Refining a nanobody against a DUF1902 protein

The surface this nanobody covered was mostly helical and ran to the C-terminal end of its target, a DUF1902 domain-containing protein from Eubacteriales. It mixed hydrophobic side chains with several acidic ones and a few basic ones. The structures and binding effects described here all came from computer prediction, and none was measured in an experiment.

The target sequence was: MKYVVFSCETADPEQEIGCTYGIYAENLRISDITSIREEAEELAALLNRMEVSPIHFRDVVEDFVEEKSSL

The starting binder, a 123-residue VHH, was: QVQLQESGGGLVQAGGSLRLSCAASGQTGRRAYFGWFRQAPGKEREFVALIFWLTGRAYYADSVQGRFTISRDNAETTVYLQMNSLKPEDTAVYYCAAEVIDPDDPGSFYDYWGQGTQVTVSS

Co-folded model of the target and the binder:
């Protein structure tokens, strides 16, 4: 299974246009993981390097985000 | 700069056990995760095991699940790989890897690799 970064934009006249990044694989996806492209790319690389099973996809993403959010 | 030093490799008979250690020095930044990878001659480097530092949750390649255990020592920044029920197929150079986060630059991730330690399992 191959994990791929995707981006989305939120446009709001009262806010700056922002970009968040998610990861998808086949018919699975998690949106809005981070606003930092490099972080999403590293997460995707990690998921592919580990050959993460679909049943662990969300768990690995959550662990990764927890590690980053404790800065 | 972080430096990783593996130890504990060697020659062991099939069915035996070894424990690998990976010590990190330099203590720059916060560690996000530690992992073990291995490379047999003529093959690509493959994932073995990984542990997230903060959550403590561990993940394993299917080929080692139930035989190998990754663990950590929070006080010493050392990671271990306990390898039980070893098979000749486990023969490889084992590499410790770590991802370190620079708290002063949140978009920066630094991957560090050790020099590798040879594990040889004879039949």

Residues were numbered sequentially along each chain, with no antibody numbering scheme. At the start, the binder's CDR2 lay against the target's Asp63, Phe64 and Glu67, with CDR1 near Leu46 and Leu71, CDR3 near Glu42 and Lys68, and framework residues against Arg49 and Met50. Each mutant was built from, and compared with, the best design up to that point, called the working design.

The first mutant, R30Y in CDR1, was evaluated for its effect on binding, and the prediction was neutral. Arg30 had formed a salt bridge with the target's Glu67, hydrogen-bonded to that residue's backbone and to Ser70, and rested against Leu71. Tyrosine kept only the Leu71 contact, which suggested that those polar links were worth little, as is common for charged groups exposed to water. Arg30 stayed.

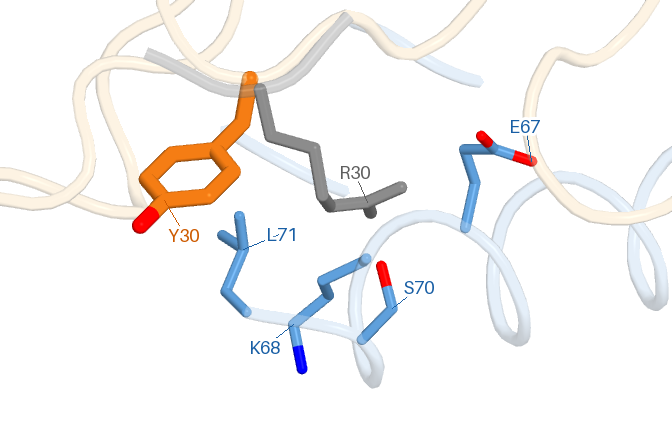
R30Y beside the target's Glu67, Lys68, Ser70 and Leu71, with the old side chain in gray, the new one in orange and target residues in blue. These views use one predicted model apiece and draw its polar contacts as dashes; the discussion ignores those that don't recur across predictions.

L54V in CDR2 produced tighter predicted binding than the working design. Like leucine, valine lay against the target's Glu67 and hydrogen-bonded to it through the backbone, but it also touched Ser70, while the binder's Arg30 lost its hydrogen bond to that serine. The shorter, branched side chain may have sat more comfortably against the end of the helix. Val54 was carried forward.

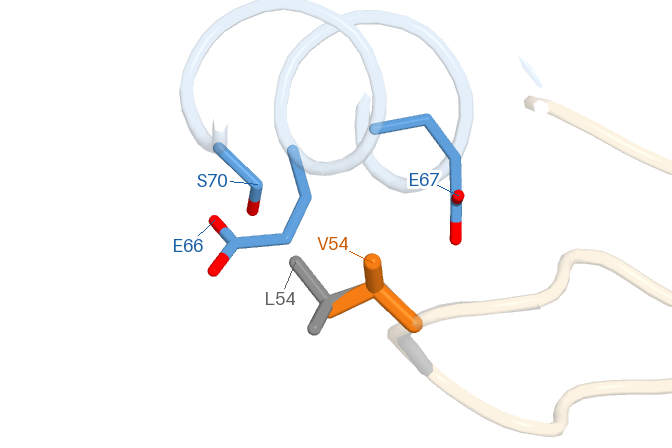
L54V with the target's Glu66, Glu67 and Ser70.

Carrying A32F in CDR1, the binder formed a stronger modelled interaction than the working design did. Alanine had hardly reached the target's Glu67 and Lys68, whereas phenylalanine lay against both and against Phe64. Glutamate and lysine have hydrocarbon stems below their charged tips, so the ring plausibly filled a largely nonpolar gap. Nearby, the binder's Phe109 gained contact with Phe64, its Thr55 switched a hydrogen bond from Asp63 to Glu67, and its Phe52 lost touch with Val60. Phe32 joined the working design.

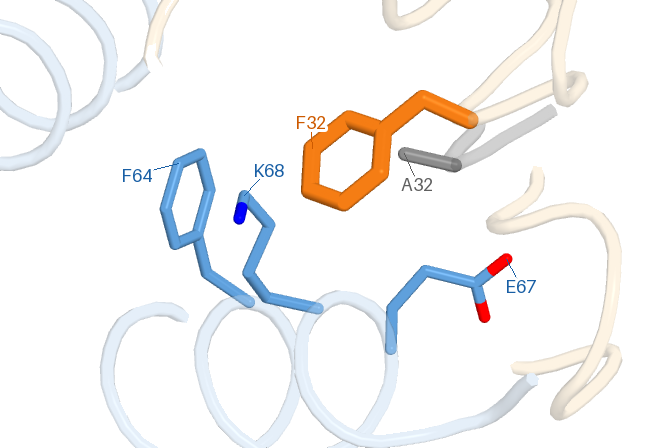
A32F with the target's Phe64, Glu67 and Lys68.

W53Y in CDR2 yielded a binder predicted to grip the target less firmly. Both residues made the same backbone hydrogen bond to the target's Glu67, so the direct contact did not explain the result. The binder's Phe52, however, came away from Phe64, and its Thr55 lost a hydrogen bond to Glu67 while regaining contact with Asp63. Tryptophan may have helped to hold its neighbours in position, and it was retained.

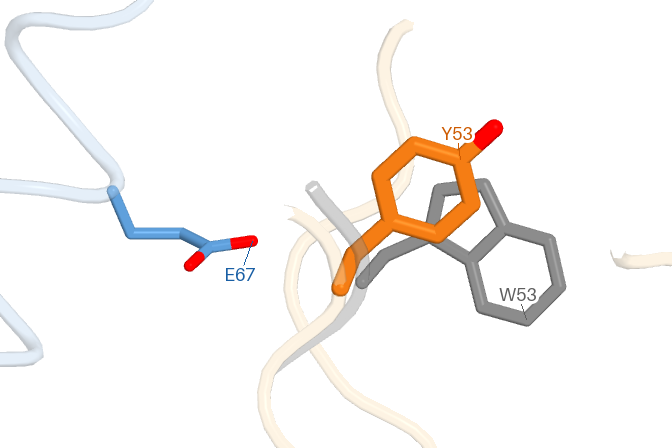
W53Y next to the target's Glu67.

With G107F in CDR3, the computed association seemed to deteriorate. Glycine had only grazed the target's Ile36 and Glu38, and phenylalanine made proper contact with Ile36. That added hydrophobic contact offered no explanation for the decline, and Gly107 remained.

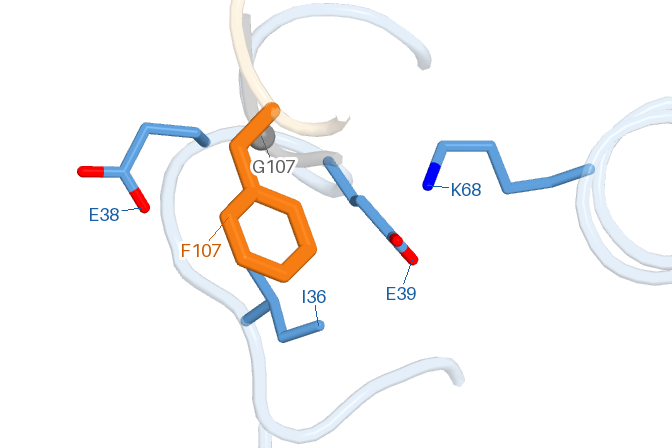
G107F with the target's Ile36, Glu38, Glu39 and Lys68.

F32Y and Y59W were evaluated together, and the predicted effect was unfavorable. Tyr32 kept the contacts of phenylalanine, reached the target's Leu71 and hydrogen-bonded to the backbone of Phe64. In CDR2, Trp59 still touched the target's Met50 and Val60 and hydrogen-bonded to Asp63. It gained contact with His56 and Asp59, but lost tyrosine's hydrogen bond to the Asp59 backbone and its packing against Asp63. A partly buried hydroxyl or an oversized ring could each have carried a cost, but the two could not be separated. Neither was kept.

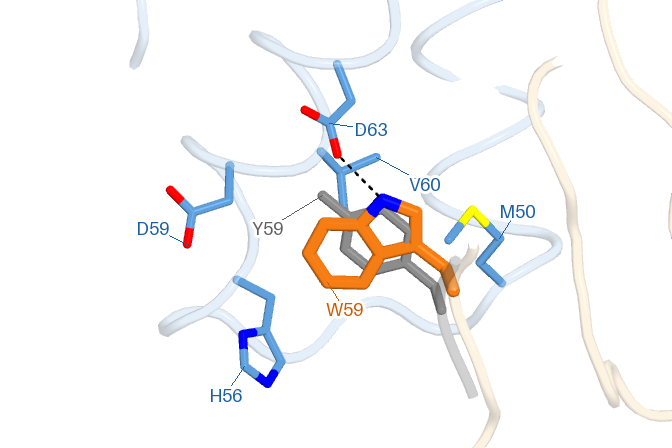
Y59W with the target's Met50, His56, Asp59, Val60 and Asp63.

T55S in CDR2 gave tighter predicted binding. Serine preserved threonine's backbone and side-chain hydrogen bonds to the target's Glu67 and gave up the contact with Glu66. Elsewhere, the binder's Glu99 gained a salt bridge to Arg49, and its Val54 left Ser70. The hydroxyl appeared to be the useful part, and removing the methyl group may have eased the loop's fit, although the contacts did not settle the reason. Ser55 was adopted.

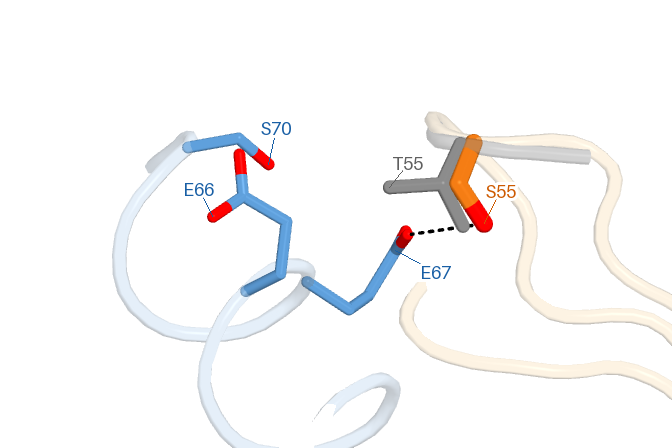
T55S with the target's Glu66, Glu67 and Ser70.

With F52R in CDR2, the binder's modelled interaction was far weaker than that of the working design. Phe52 had sat among the target's Leu46, Asp63, Phe64 and Glu67. Arginine formed salt bridges with Asp63, Glu66 and Glu67 but abandoned Leu46 and Phe64, and the whole binder shifted. Its Phe32 lost Lys68, its Tyr33 lost a hydrogen bond to Arg49, and its Trp53 lost the backbone bond to Glu67. Matching the surrounding charges apparently could not replace a ring on the hydrophobic patch, so Phe52 stayed.

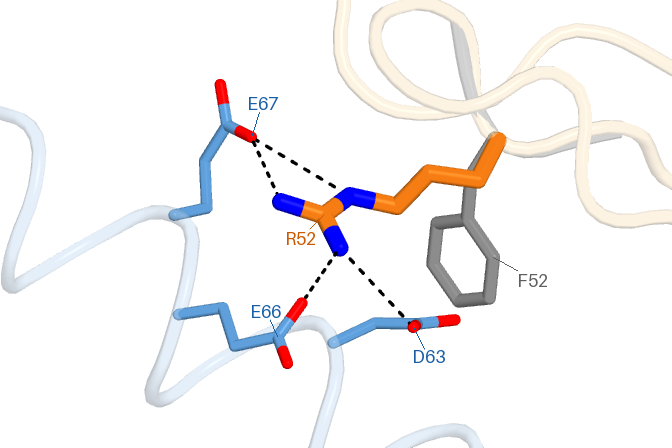
F52R with the target's Asp63, Glu66 and Glu67, the old binder being superimposed on the new pose.

P106G in CDR3 made a binder expected to hold the target less firmly. The backbone of Pro106 had accepted a hydrogen bond from the target's Lys68, while glycine made no lasting contact. Glycine has the same carbonyl but much more freedom of motion, so the loop may no longer have held it in place. Gains elsewhere, including a salt bridge from the binder's Arg57 to Glu66, did not compensate. Proline was kept.

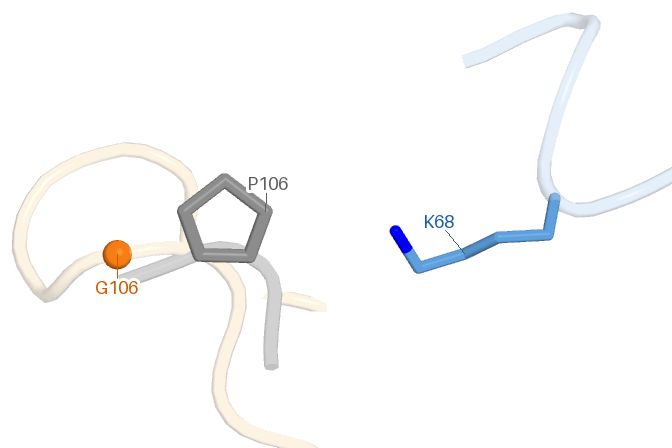
P106G beside the target's Lys68.

With G107S, the predicted association seemed to hold. Serine merely brushed the target's Ile36 and Glu38, hardly more than glycine had, and the binder's Glu99 lost its salt bridge to Arg49. A small polar group at this edge appeared to have little to engage, and the working design was unchanged.

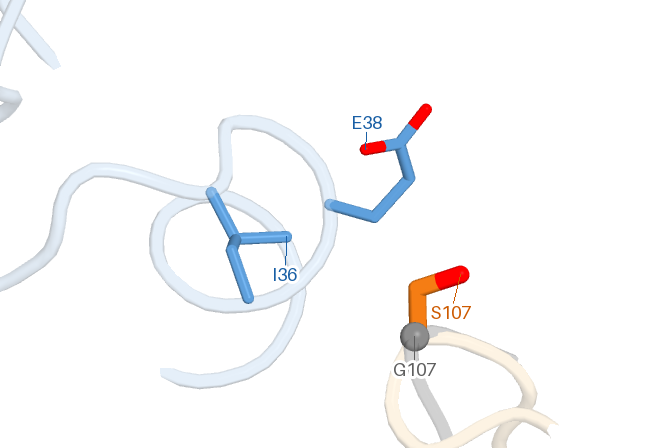
G107S with the target's Ile36 and Glu38.

D111Q in CDR3 was judged neutral for predicted binding. Asp111 had formed a salt bridge with the target's Arg49 but also sat near the like-charged Glu42. Glutamine removed both effects and only skimmed Arg49, so the lost attraction and the relieved repulsion may have roughly cancelled. Asp111 stayed.

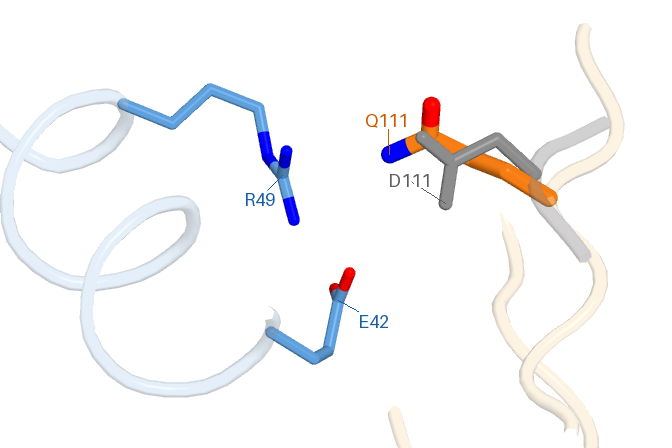
D111Q with the target's Glu42 and Arg49.

R30S combined with E99A in CDR3 produced looser computed binding. By then Arg30 touched only the target's Leu71, and serine did the same. Glu99 had lain against the target's Glu42, despite their like charges, and had bridged to Arg49, whereas alanine reached neither. The contacts pointed toward position 99, but neither substitution was tried alone, so the cause remained uncertain. Both were set aside.

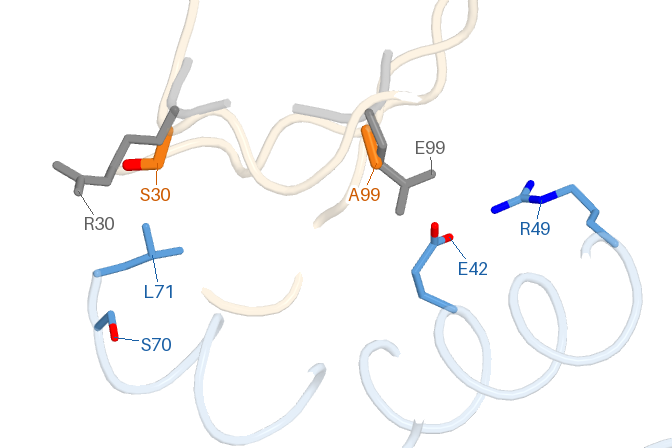
R30S and E99A with the target's Glu42, Arg49, Ser70 and Leu71.

Carrying E99K, the binder formed a modelled interaction that matched that of the working design. Lysine still lay against the target's Glu42 and now formed a salt bridge with it, but brought a positive charge close to Arg49. With an acid and a base side by side on the target, either charge met both a partner and a rival. A side chain long enough to touch Glu42 may have mattered more than its sign. Glu99 was retained.

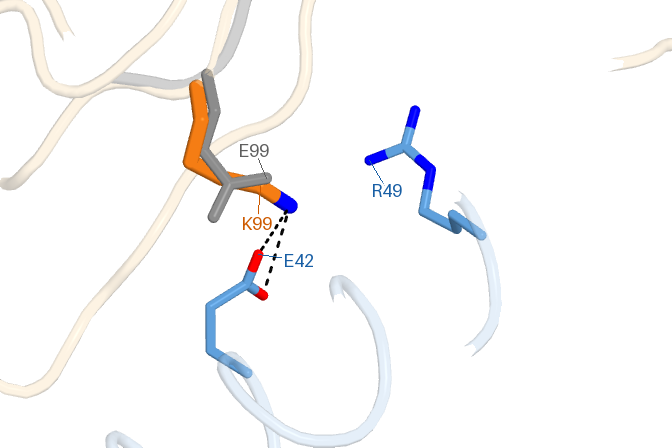
E99K with the target's Glu42 and Arg49.

F109H in CDR3 yielded a binder predicted to grip far less firmly. Phe109 had spanned the target's Glu39, Glu42, Phe64 and Lys68, while histidine held only Glu42, adding a hydrogen bond to it. The binder's Glu99 also lost its hold on Glu42 and Arg49, and its Pro106 lost the bond to Lys68. The smaller, more polar ring seemed unable to anchor CDR3, and Phe109 remained.

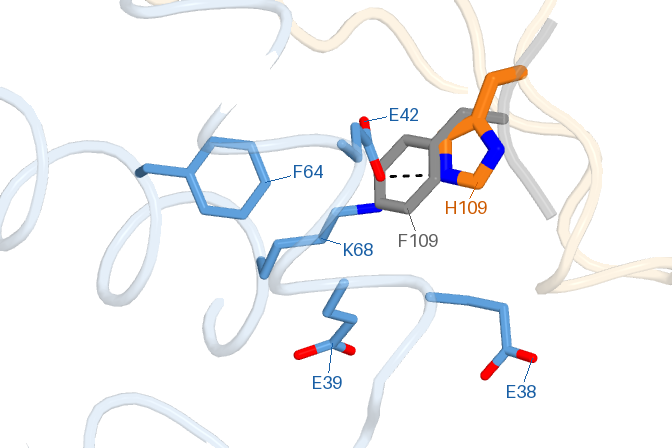
F109H with the target's Glu38, Glu39, Glu42, Phe64 and Lys68.

With Y33V in CDR1, the computed association seemed to deteriorate sharply. Tyr33 had laid its ring against the target's Leu46 and hydrogen-bonded to Arg49. Valine, though hydrophobic, made no persistent contact, presumably because it was too short to reach the helix. Tyrosine stayed.

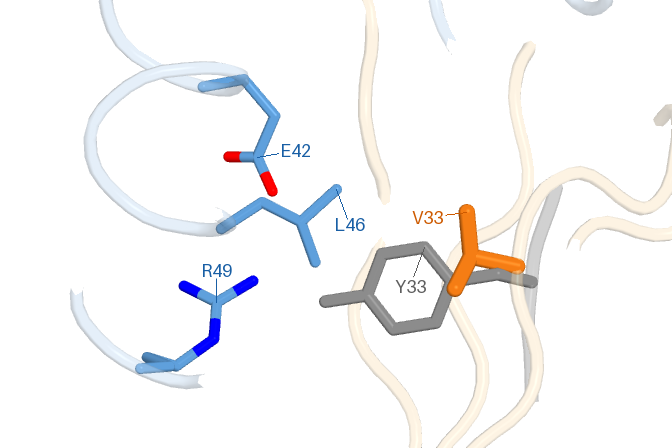
Y33V with the target's Glu42, Leu46 and Arg49.

V54R and I101V were assessed as a pair, and the prediction was favorable. Arg54 kept valine's packing and backbone hydrogen bond at the target's Glu67, and added both contact and a hydrogen bond with Ser70. In CDR3, Val101 touched the target's Lys68 and Leu71 just as isoleucine had. The binder's Leu50 also gained Leu46, while its Glu99 lost the bridge to Arg49. Arginine's reach and charge plausibly suited this acidic helix end, but the gain could be credited only to the pair. Both entered the working design.

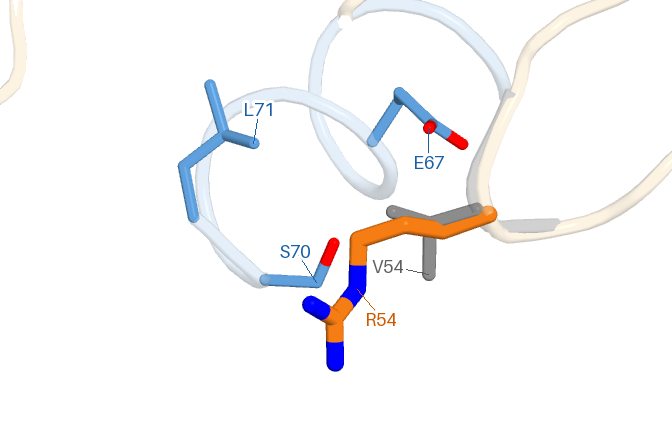
V54R with the target's Glu67, Ser70 and Leu71.

P106L gave predicted binding equivalent to that of the working design. Leucine preserved the backbone hydrogen bond to the target's Lys68, and the binder's Arg54 gained one to the Ser70 backbone. Set beside the glycine result, this suggested that keeping the Lys68 bond mattered more than proline itself. Pro106 was left in place.

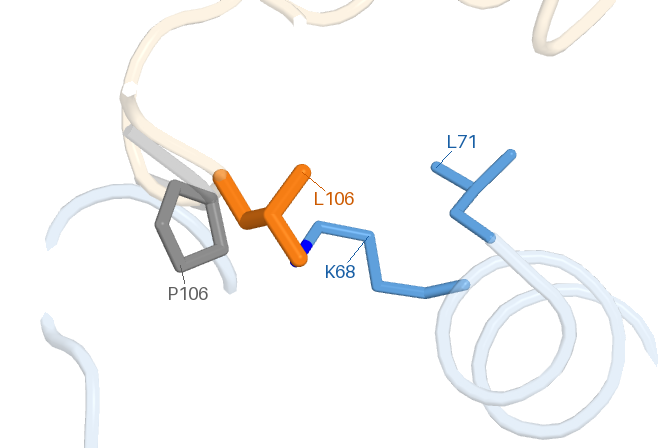
P106L with the target's Lys68 and Leu71.

Carrying G107Y, the binder interacted about as strongly in the model as the working design. Tyrosine settled against the target's Ile36 and Glu38, which glycine had scarcely reached, while the binder's Phe109 lost contact with Phe64. The changes may have offset each other. Why tyrosine was tolerated when phenylalanine had not been was unclear, particularly as the working design had changed in between. Gly107 stayed.

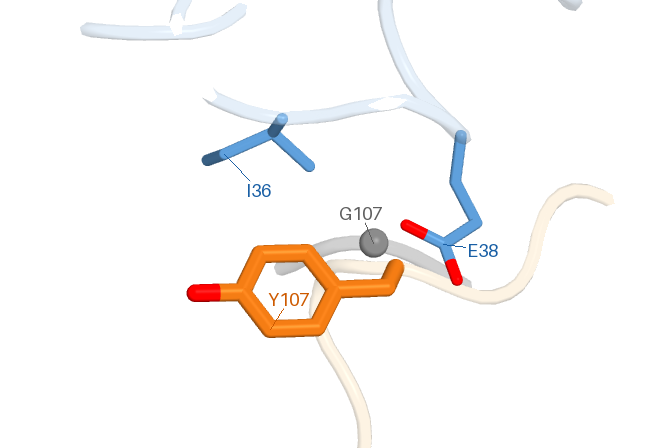
G107Y with the target's Ile36 and Glu38.

The best design overall was the one that emerged from V54R and I101V. It differed from the start by A32F, L54R, T55S and I101V, had a confidently modelled interface, and was predicted to bind far better than the starting nanobody.

Its sequence was: QVQLQESGGGLVQAGGSLRLSCAASGQTGRRFYFGWFRQAPGKEREFVALIFWRSGRAYYADSVQGRFTISRDNAETTVYLQMNSLKPEDTAVYYCAAEVVDPDDPGSFYDYWGQGTQVTVSS

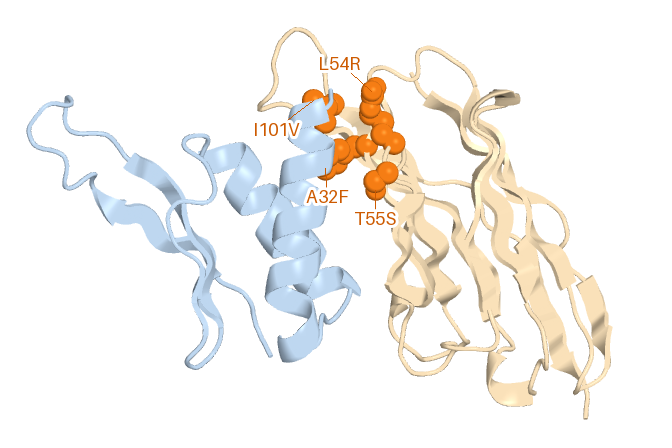
The whole final complex, with the target in pale blue, the binder in pale orange and the side chains that differ from the start as orange spheres.

The predictions favored a binder that covered the target's Leu46 and Phe64, and the stems of Glu67 and Lys68, with aromatic rings. Phe52, Phe109 and Tyr33 appeared to carry the interface, and Phe32 strengthened it. Around them, the models favored tryptophan at binder position 53, a small hydroxyl side chain at 55, backbone hydrogen bonds from CDR2 to the target's Glu67, and a residue at 106 that kept its backbone bonded to Lys68. Arg54 and Val101 were favored as a pair.

The predictions argued against replacing the central rings with charged, more polar or short side chains, even for new salt bridges or hydrogen bonds, and against glycine at 106 or the combination of Tyr32 and Trp59. They showed no benefit from enlarging position 107, and little response to charge changes alone at 30, 99 or 111. For all its acidic residues, this target's predicted preference was above all for well-fitted nonpolar contact.